# Designing a minibinder against an Asterias thioesterase

A methionine on one of the target's helices, with other methionines close by, marks the site studied here. The target is acyl-coenzyme A thioesterase 13-like from Asterias, possibly a single domain of it, and the binder is an 88-residue helical miniprotein.

Target sequence: MAASVAATTQAARQMLKMMMLANRFDSVTNKVNLISASAGQCRCEMTVEAEQTNMMGTLHGGFIATLVDSLTTVAIMTTPVGVPGVSVDLSVSYLKAAKIGEKITMDAEVTKVGKTLAFTTASLINANGDIVAQGKHIKHIAGKRLLLGEESS

Starting binder: MSERLERLLDEFVEAAKRGDEEGAYRIAKEAAKEANSFDGFMNFIVYALRSVKPNPEHLEVVKRALKRWLKEHGFTDEEADTFLNFLA

Structure prediction before any mutation:
């Protein structure tokens, strides 16, 4: 049974809250607003603040990579897979600078769920519709416990 | 999930099967520290819920232990309940 968009959106907000609690780096998601989530998809927004920028005053590439990592993981967790899994590959293309004060919309999407891997993408888009960054994230989702213990019993 | 975290998961589930909510809670606290990450601890939580889901009594012990941890970390009763229900 698929959860409603409202229920999925609320669960995704709690996932971001958990990320703020567990993040071993500075919390990336504390200024991110979840707009909506559905199975395999989430949309967030943020306004670029000084602490998120490099010395040039533009959104730091490492911060962007962490956003891609976090939001694509949320997207996976909104599917029946349910678990965040473990990262296998994270790649980001940086296409345009974003400066302090700019509003960024972030879309993460699960493109494929295989037996052992989940494939996801994310895009960061500015208010003008320009793509600031694009990411891909592949996560291993088949825990031995999930596949062997739950399925075979 | 690390080998130690997997061992903690087994212990957590066994405590829940015994009805040992206090022991389960202590193991959850240790698991949160051991995981030291969102991915690790969320894997622990989801695997635990799904492992006991077929048995309502065990599931309730797991939920109460995890809810206690969540409430100590800023979740309200409603937030914790709806989150754990979604994840199960």
């Amino acid at each position: 049974m698929a959860a409603s968009v409202a229920a999925t959106t609320q669960a995704a907000r709690q996932m971001l809250k958990m990320m703020m609690l567990a993040n071993r780096f500075d919390s990336v998601t504390n200024k991110v607003n979840l707009i909506s989530a559905s199975a395999g998809q989430c949309r967030c927004e943020m306004t670029v603040e000084a602490e998120q920028t490099n010395m040039m005053g533009t959104l730091h590439g490492g911060f962007i990579a962490t956003l891609v990592d976090s939001l694509t993981t949320v997207a996976i967790m909104t599917t029946p897979v349910g678990v965040p899994g473990v990262s296998v590959d994270l790649s980001v293309s940086y296409l345009k600078a974003a400066k302090i004060g700019e509003k960024i919309t972030m879309d993460a999407e699960v493109t494929k769920v295989g037996k052992t891997l989940a494939f996801t993408t994310a895009s960061l888009i500015n208010a003008n519709g320009d793509i600031v960054a694009q990411g891909k994230h592949i996560k291993h989702i088949a825990g031995k416990r999930l596949l062997l213990g739950e399925e075979s019993s | 999930m690390s080998e130690r975290l997997e061992r903690l998961l087994d212990e957590f589930v066994e405590a829940a099967k015994r009805g040992d909510e206090e022991g389960a809670y202590r193991i959850a606290k240790e698991a949160a520290k051991e995981a030291n990450s969102f991915d690790g601890f969320m894997n622990f939580i989801v695997y635990a819920l799904r492992s006991v889901k077929p048995n309502p009594e065990h599931l309730e012990v797991v939920k109460r232990a995890l809810k206690r941890w969540l409430k100590e970390h800023g979740f309200t009763d409603e937030e914790a309940d709806t989150f754990l229900n979604f994840l199960a």

All structures and changes in binding come from computation, not experiment. Each variant makes one edit to the working design, the best so far, and is ranked against it.

## F to Y at position 38

Problem: Binder F38, in helix 3, packs against target M15, M18, M19, T73, M77 and P84. What does adding a hydroxyl do?

Solution: The variant ranks lower. Y38 reaches target A22 but leaves M15, T73 and P84. This largely nonpolar patch probably accommodates a polar tip poorly.

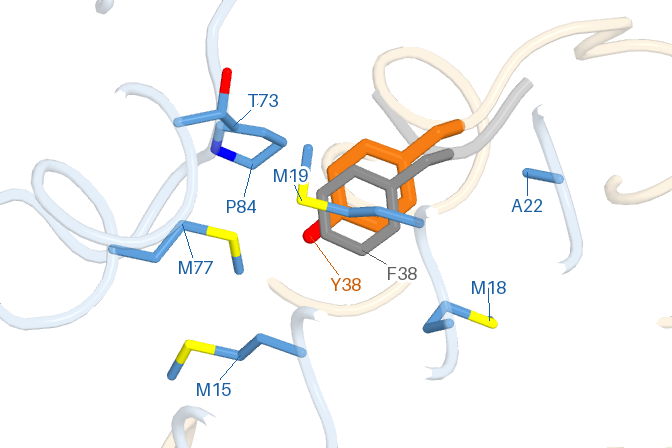
F to Y at position 38 near target M15, M18 and M19, with the old side chain gray, the new one orange and target residues blue. Throughout, dashed lines are the polar contacts of just the one model drawn; the discussion ignores those that don't recur across predictions.

## F to K at position 75

Problem: Binder F75, in a loop, rests against target Q14, K17 and M18. Can lysine stand in?

Solution: It ranks far lower, and the complex cannot be modelled with confidence. Removing the ring and putting a positive charge beside target K17 may both hurt.

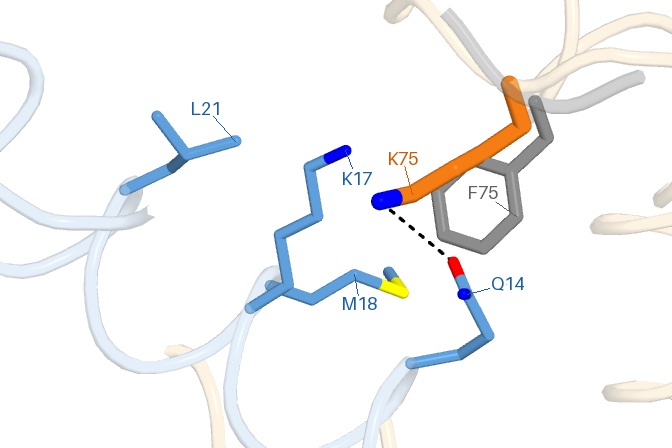
F to K at position 75, with target Q14, K17, M18 and L21.

## N to S at position 36

Problem: Binder loop residue N36 only grazes target R24. How does a smaller polar residue fare?

Solution: The ranking hardly moves, so N36 stays. S36 has no consistent target contact, and a new salt bridge between binder E6 and target R145 brings no net gain.

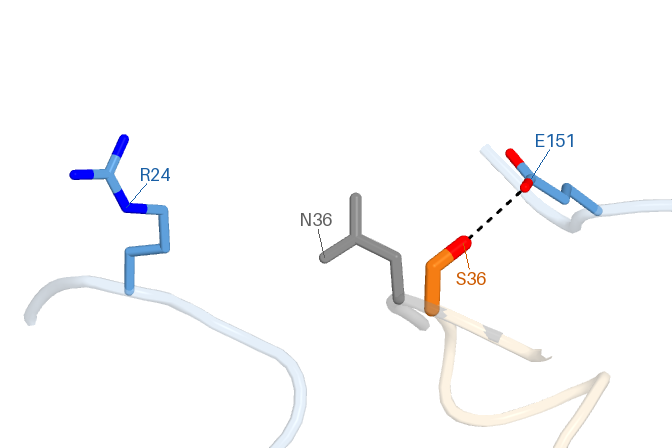
N to S at position 36, with target R24 and E151.

## E to D at position 6

Problem: Binder E6, in helix 1, brushes target R145. What if the acid is shortened?

Solution: The two rank about level, and E6 remains. D6 forms a backbone hydrogen bond with R145, perhaps too peripheral to matter.

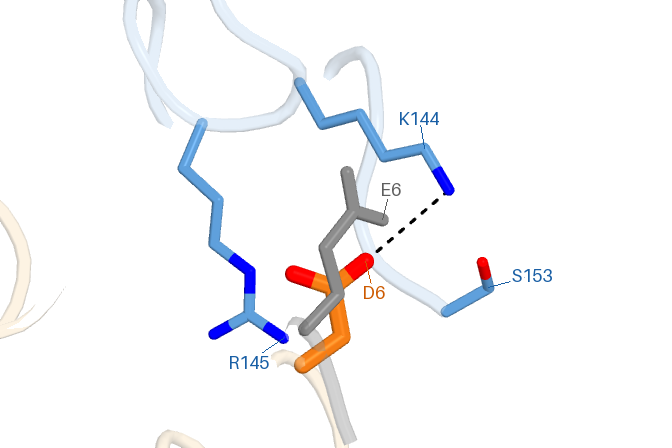
E to D at position 6, with target K144, R145 and S153.

## S to H at position 51

Problem: Binder S51, in helix 3, has no lasting contact with the target. Does a larger residue change things?

Solution: There is no clear change, and serine is kept. H51 also fails to engage the target.

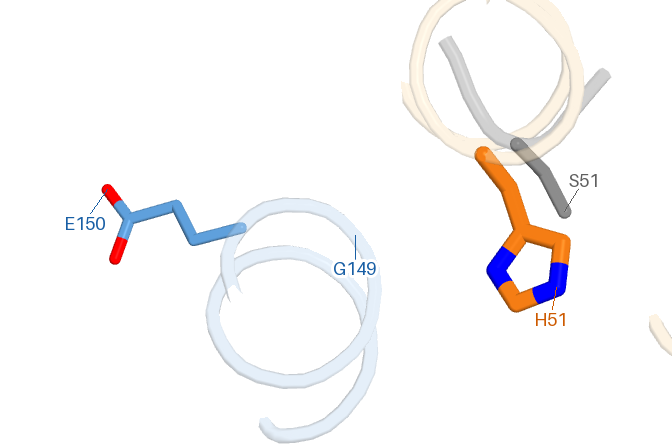
S to H at position 51, with target G149 and E150.

## D to E at position 10

Problem: Binder D10, in helix 1, forms a salt bridge with target R145. What follows from lengthening it?

Solution: The variant ranks about the same and is set aside. E10 loses the bridge, which suggests that this pairing contributes little.

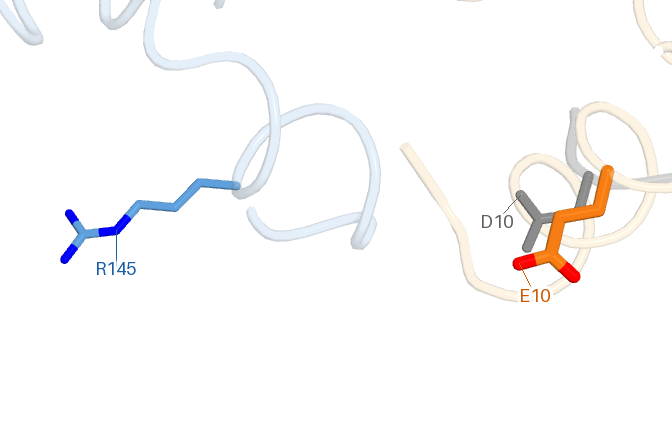
D to E at position 10, with target R145.

## R to I at position 50

Problem: Binder R50, in helix 3, hydrogen-bonds to the backbone of target P80 and V81. How does a nonpolar residue compare?

Solution: It ranks roughly even, so R50 stays. I50 gives up those bonds but lies against target G149, which may compensate.

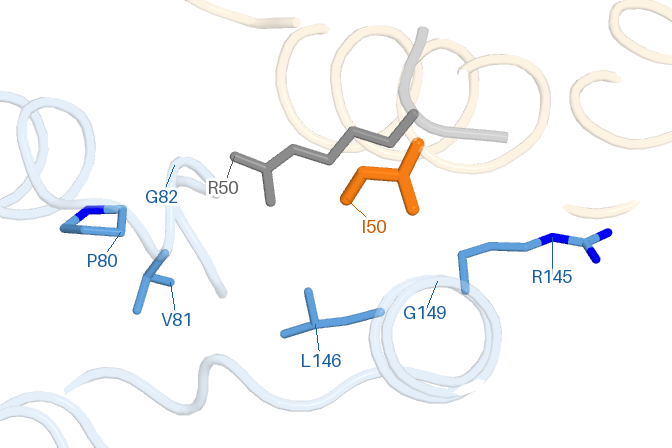
R to I at position 50, with target P80, V81 and G149.

## F to H at position 83

Problem: Binder F83, in helix 5, contacts target Q14, M15 and M18. Will a more polar ring serve?

Solution: Histidine ranks lower. It keeps Q14 and M15 but not M18, and its polar nitrogens probably suit the methionine surface poorly.

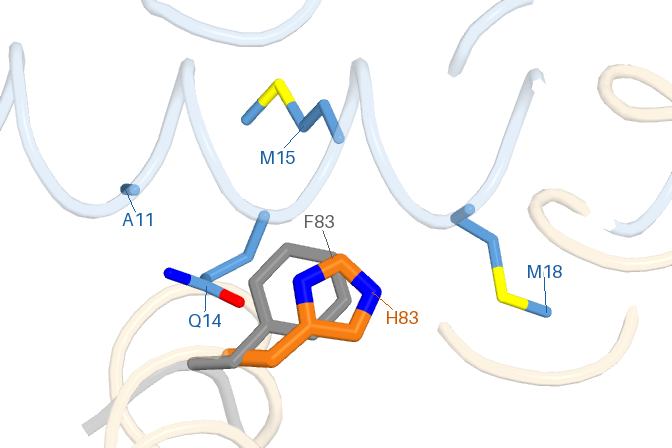
F to H at position 83, with target A11, Q14, M15 and M18.

## F to L at position 83

Problem: What if the same binder F83, against target Q14, M15 and M18, becomes aliphatic?

Solution: This variant ranks higher and becomes the working design. L83 touches the same target residues as histidine did, so nonpolar character probably separates them. Binder T82 now meets target Q10 and A11, hinting that helix 5 settles better with leucine than with phenylalanine.

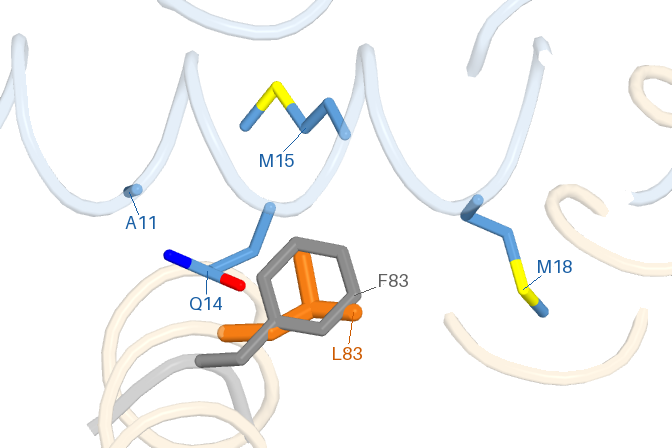
F to L at position 83, with target A11, Q14, M15 and M18.

## L to M at position 70

Problem: Binder L70, in helix 4, only just reaches target M18. What does a longer, unbranched side chain do?

Solution: Methionine ranks higher and joins L83 in the working design. M70 packs against M18, probably through its extra reach, although binder F41 loses its own contact there.

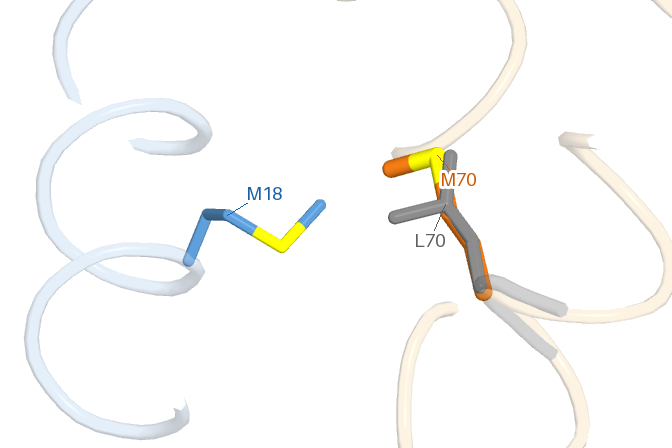
L to M at position 70, with target M18.

## D to T at position 39

Problem: Binder D39, in helix 3, touches target P84 and forms a salt bridge with K139. Is a neutral residue preferable?

Solution: No, it ranks lower. T39 meets target V86 instead, and other helix 3 contacts with P80, G82 and P84 disappear. The bridge may help hold this helix in place.

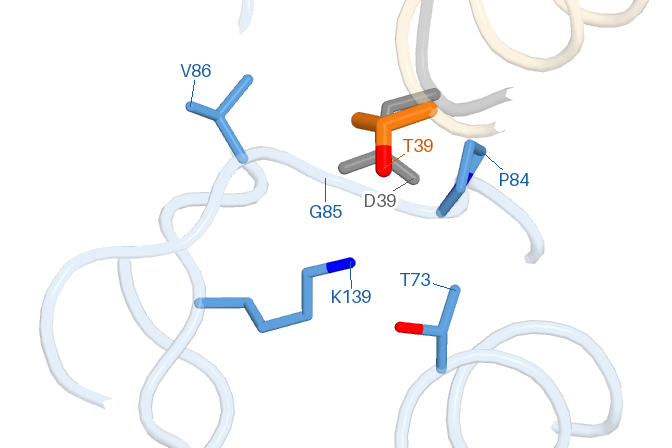
D to T at position 39, with target P84, V86 and K139.

## W to V at position 69

Problem: Binder W69, in helix 4, covers target M18 and L21. How does a small hydrophobic residue do?

Solution: Valine ranks far lower. It makes no reliable target contact, apparently being too short to replace the broad ring.

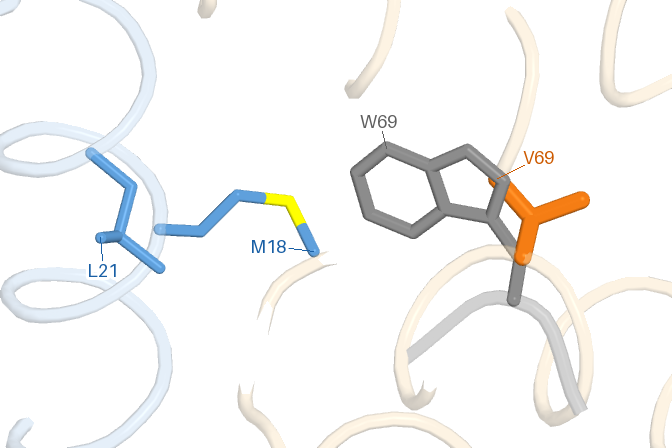
W to V at position 69, with target M18 and L21.

## E to I at position 79

Problem: Binder E79, in helix 5, lies against target Q14 and forms a salt bridge with K17. What happens without the charge?

Solution: The result ranks far lower. I79 still touches Q14, so losing the bridge is the likeliest cause, though contacts with target A11, L21 and P84 also go.

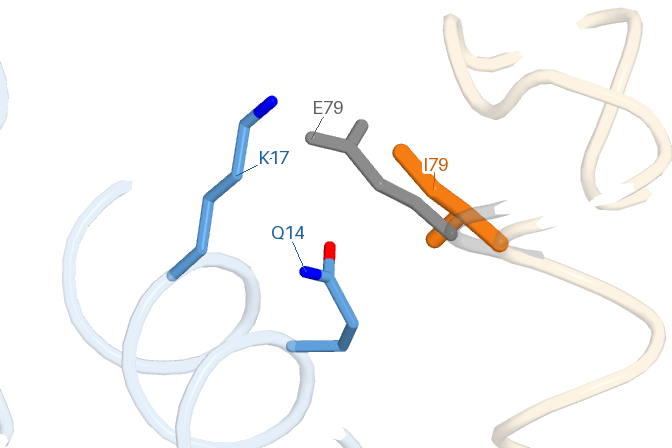
E to I at position 79, with target Q14 and K17.

## L to Q at position 83

Problem: Binder L83 sits against target Q14 and M15. Can an amide of similar size replace it?

Solution: Glutamine ranks far lower. It retains only Q14, and binder T82 loses target A11. As with histidine, polarity seems unwelcome beside M15.

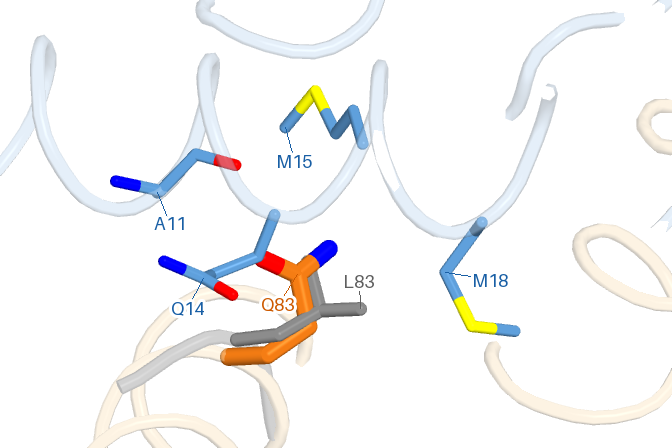
L to Q at position 83, with target A11, Q14, M15 and M18.

## R to S at position 50

Problem: Binder R50 bonds to the backbone of target P80 and V81. What does a small polar residue do here?

Solution: The variant ranks lower. S50 makes no stable target contact. Unlike isoleucine, it seems to offer nothing in exchange for the lost bonds.

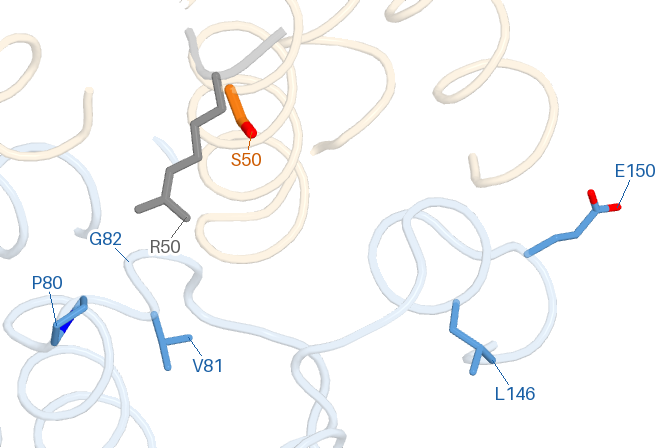
R to S at position 50, with target P80, V81 and G82.

## E to D at position 6, with L83 and M70

Problem: In the current working design, binder E6 has no persistent target contact. How does aspartate fare in this setting?

Solution: The ranking is essentially unchanged, and E6 is retained. D6 forms a salt bridge with target R145, another sign that pairing with this arginine counts for little.

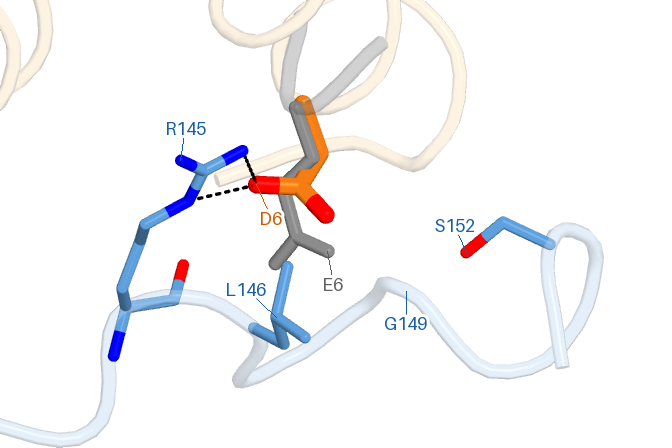
E to D at position 6, with target R145, L146, G149 and S152.

## S to T at position 51

Problem: Binder S51 now lightly touches target G149. Does an added methyl group matter?

Solution: The variant ranks about level, so S51 stays. T51 has no regular target contact, consistent with a position on the fringe.

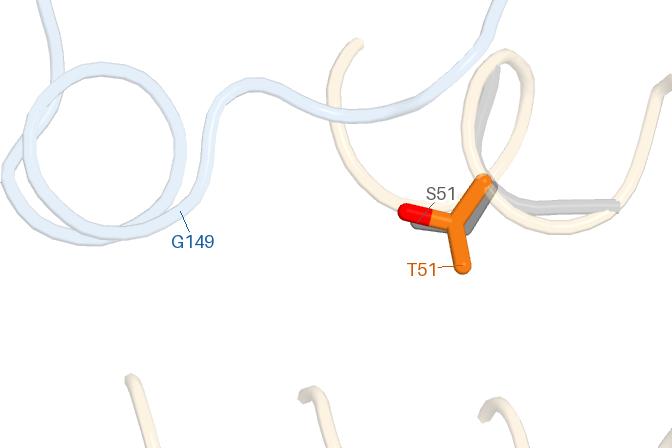
S to T at position 51, with target G149.

## F to M at position 38

Problem: Binder F38 now contacts target M18, M19, M77 and P84. How does a flexible nonpolar chain compare?

Solution: Methionine ranks higher and is carried forward. M38 keeps M18 and M19 and trades M77 and P84 for L21, while binder E6 and L9 gain target R145 and L148, respectively. It may mould to the patch better than either ring, though the contacts alone do not settle this.

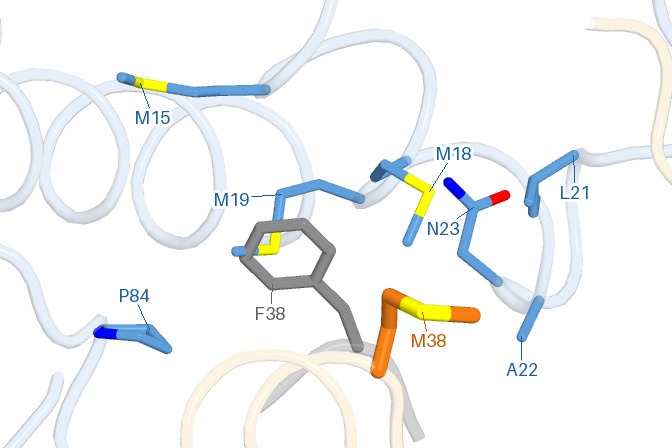
F to M at position 38, with target M18, M19, L21 and P84.

## The resulting design

The best design overall combines F to L at position 83, L to M at position 70 and F to M at position 38. It ranks far higher than the start, and its interface is predicted with confidence.

Final binder: MSERLERLLDEFVEAAKRGDEEGAYRIAKEAAKEANSMDGFMNFIVYALRSVKPNPEHLEVVKRALKRWMKEHGFTDEEADTLLNFLA

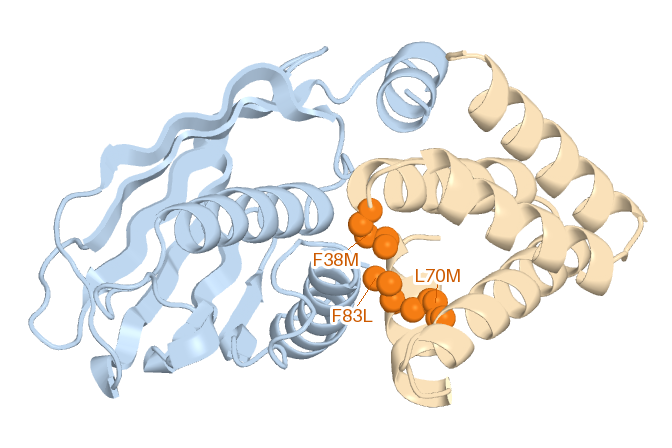
The final complex, with the target pale blue, the binder pale orange and side chains that differ from the start as orange spheres.

## What this target wants

The predictions favor nonpolar cover for target M15, M18, M19 and L21. That means methionine at binder positions 38 and 70, leucine at 83, and the large rings of W69 and F75. Binder F41, M42 and F86 also contact this patch but are untested.

Around it, the predictions favor acids at binder positions 79 and 39, facing target K17 and K139. Position 50 appears to need a side chain that reaches the target, with arginine and isoleucine about equal. Binder positions 6, 10, 36 and 51 tolerate the edits tried.

The edits to avoid, by these predictions, are polar groups at 38, 75 or 83, small residues at 69 or 50, and removal of the charge at 39 or 79.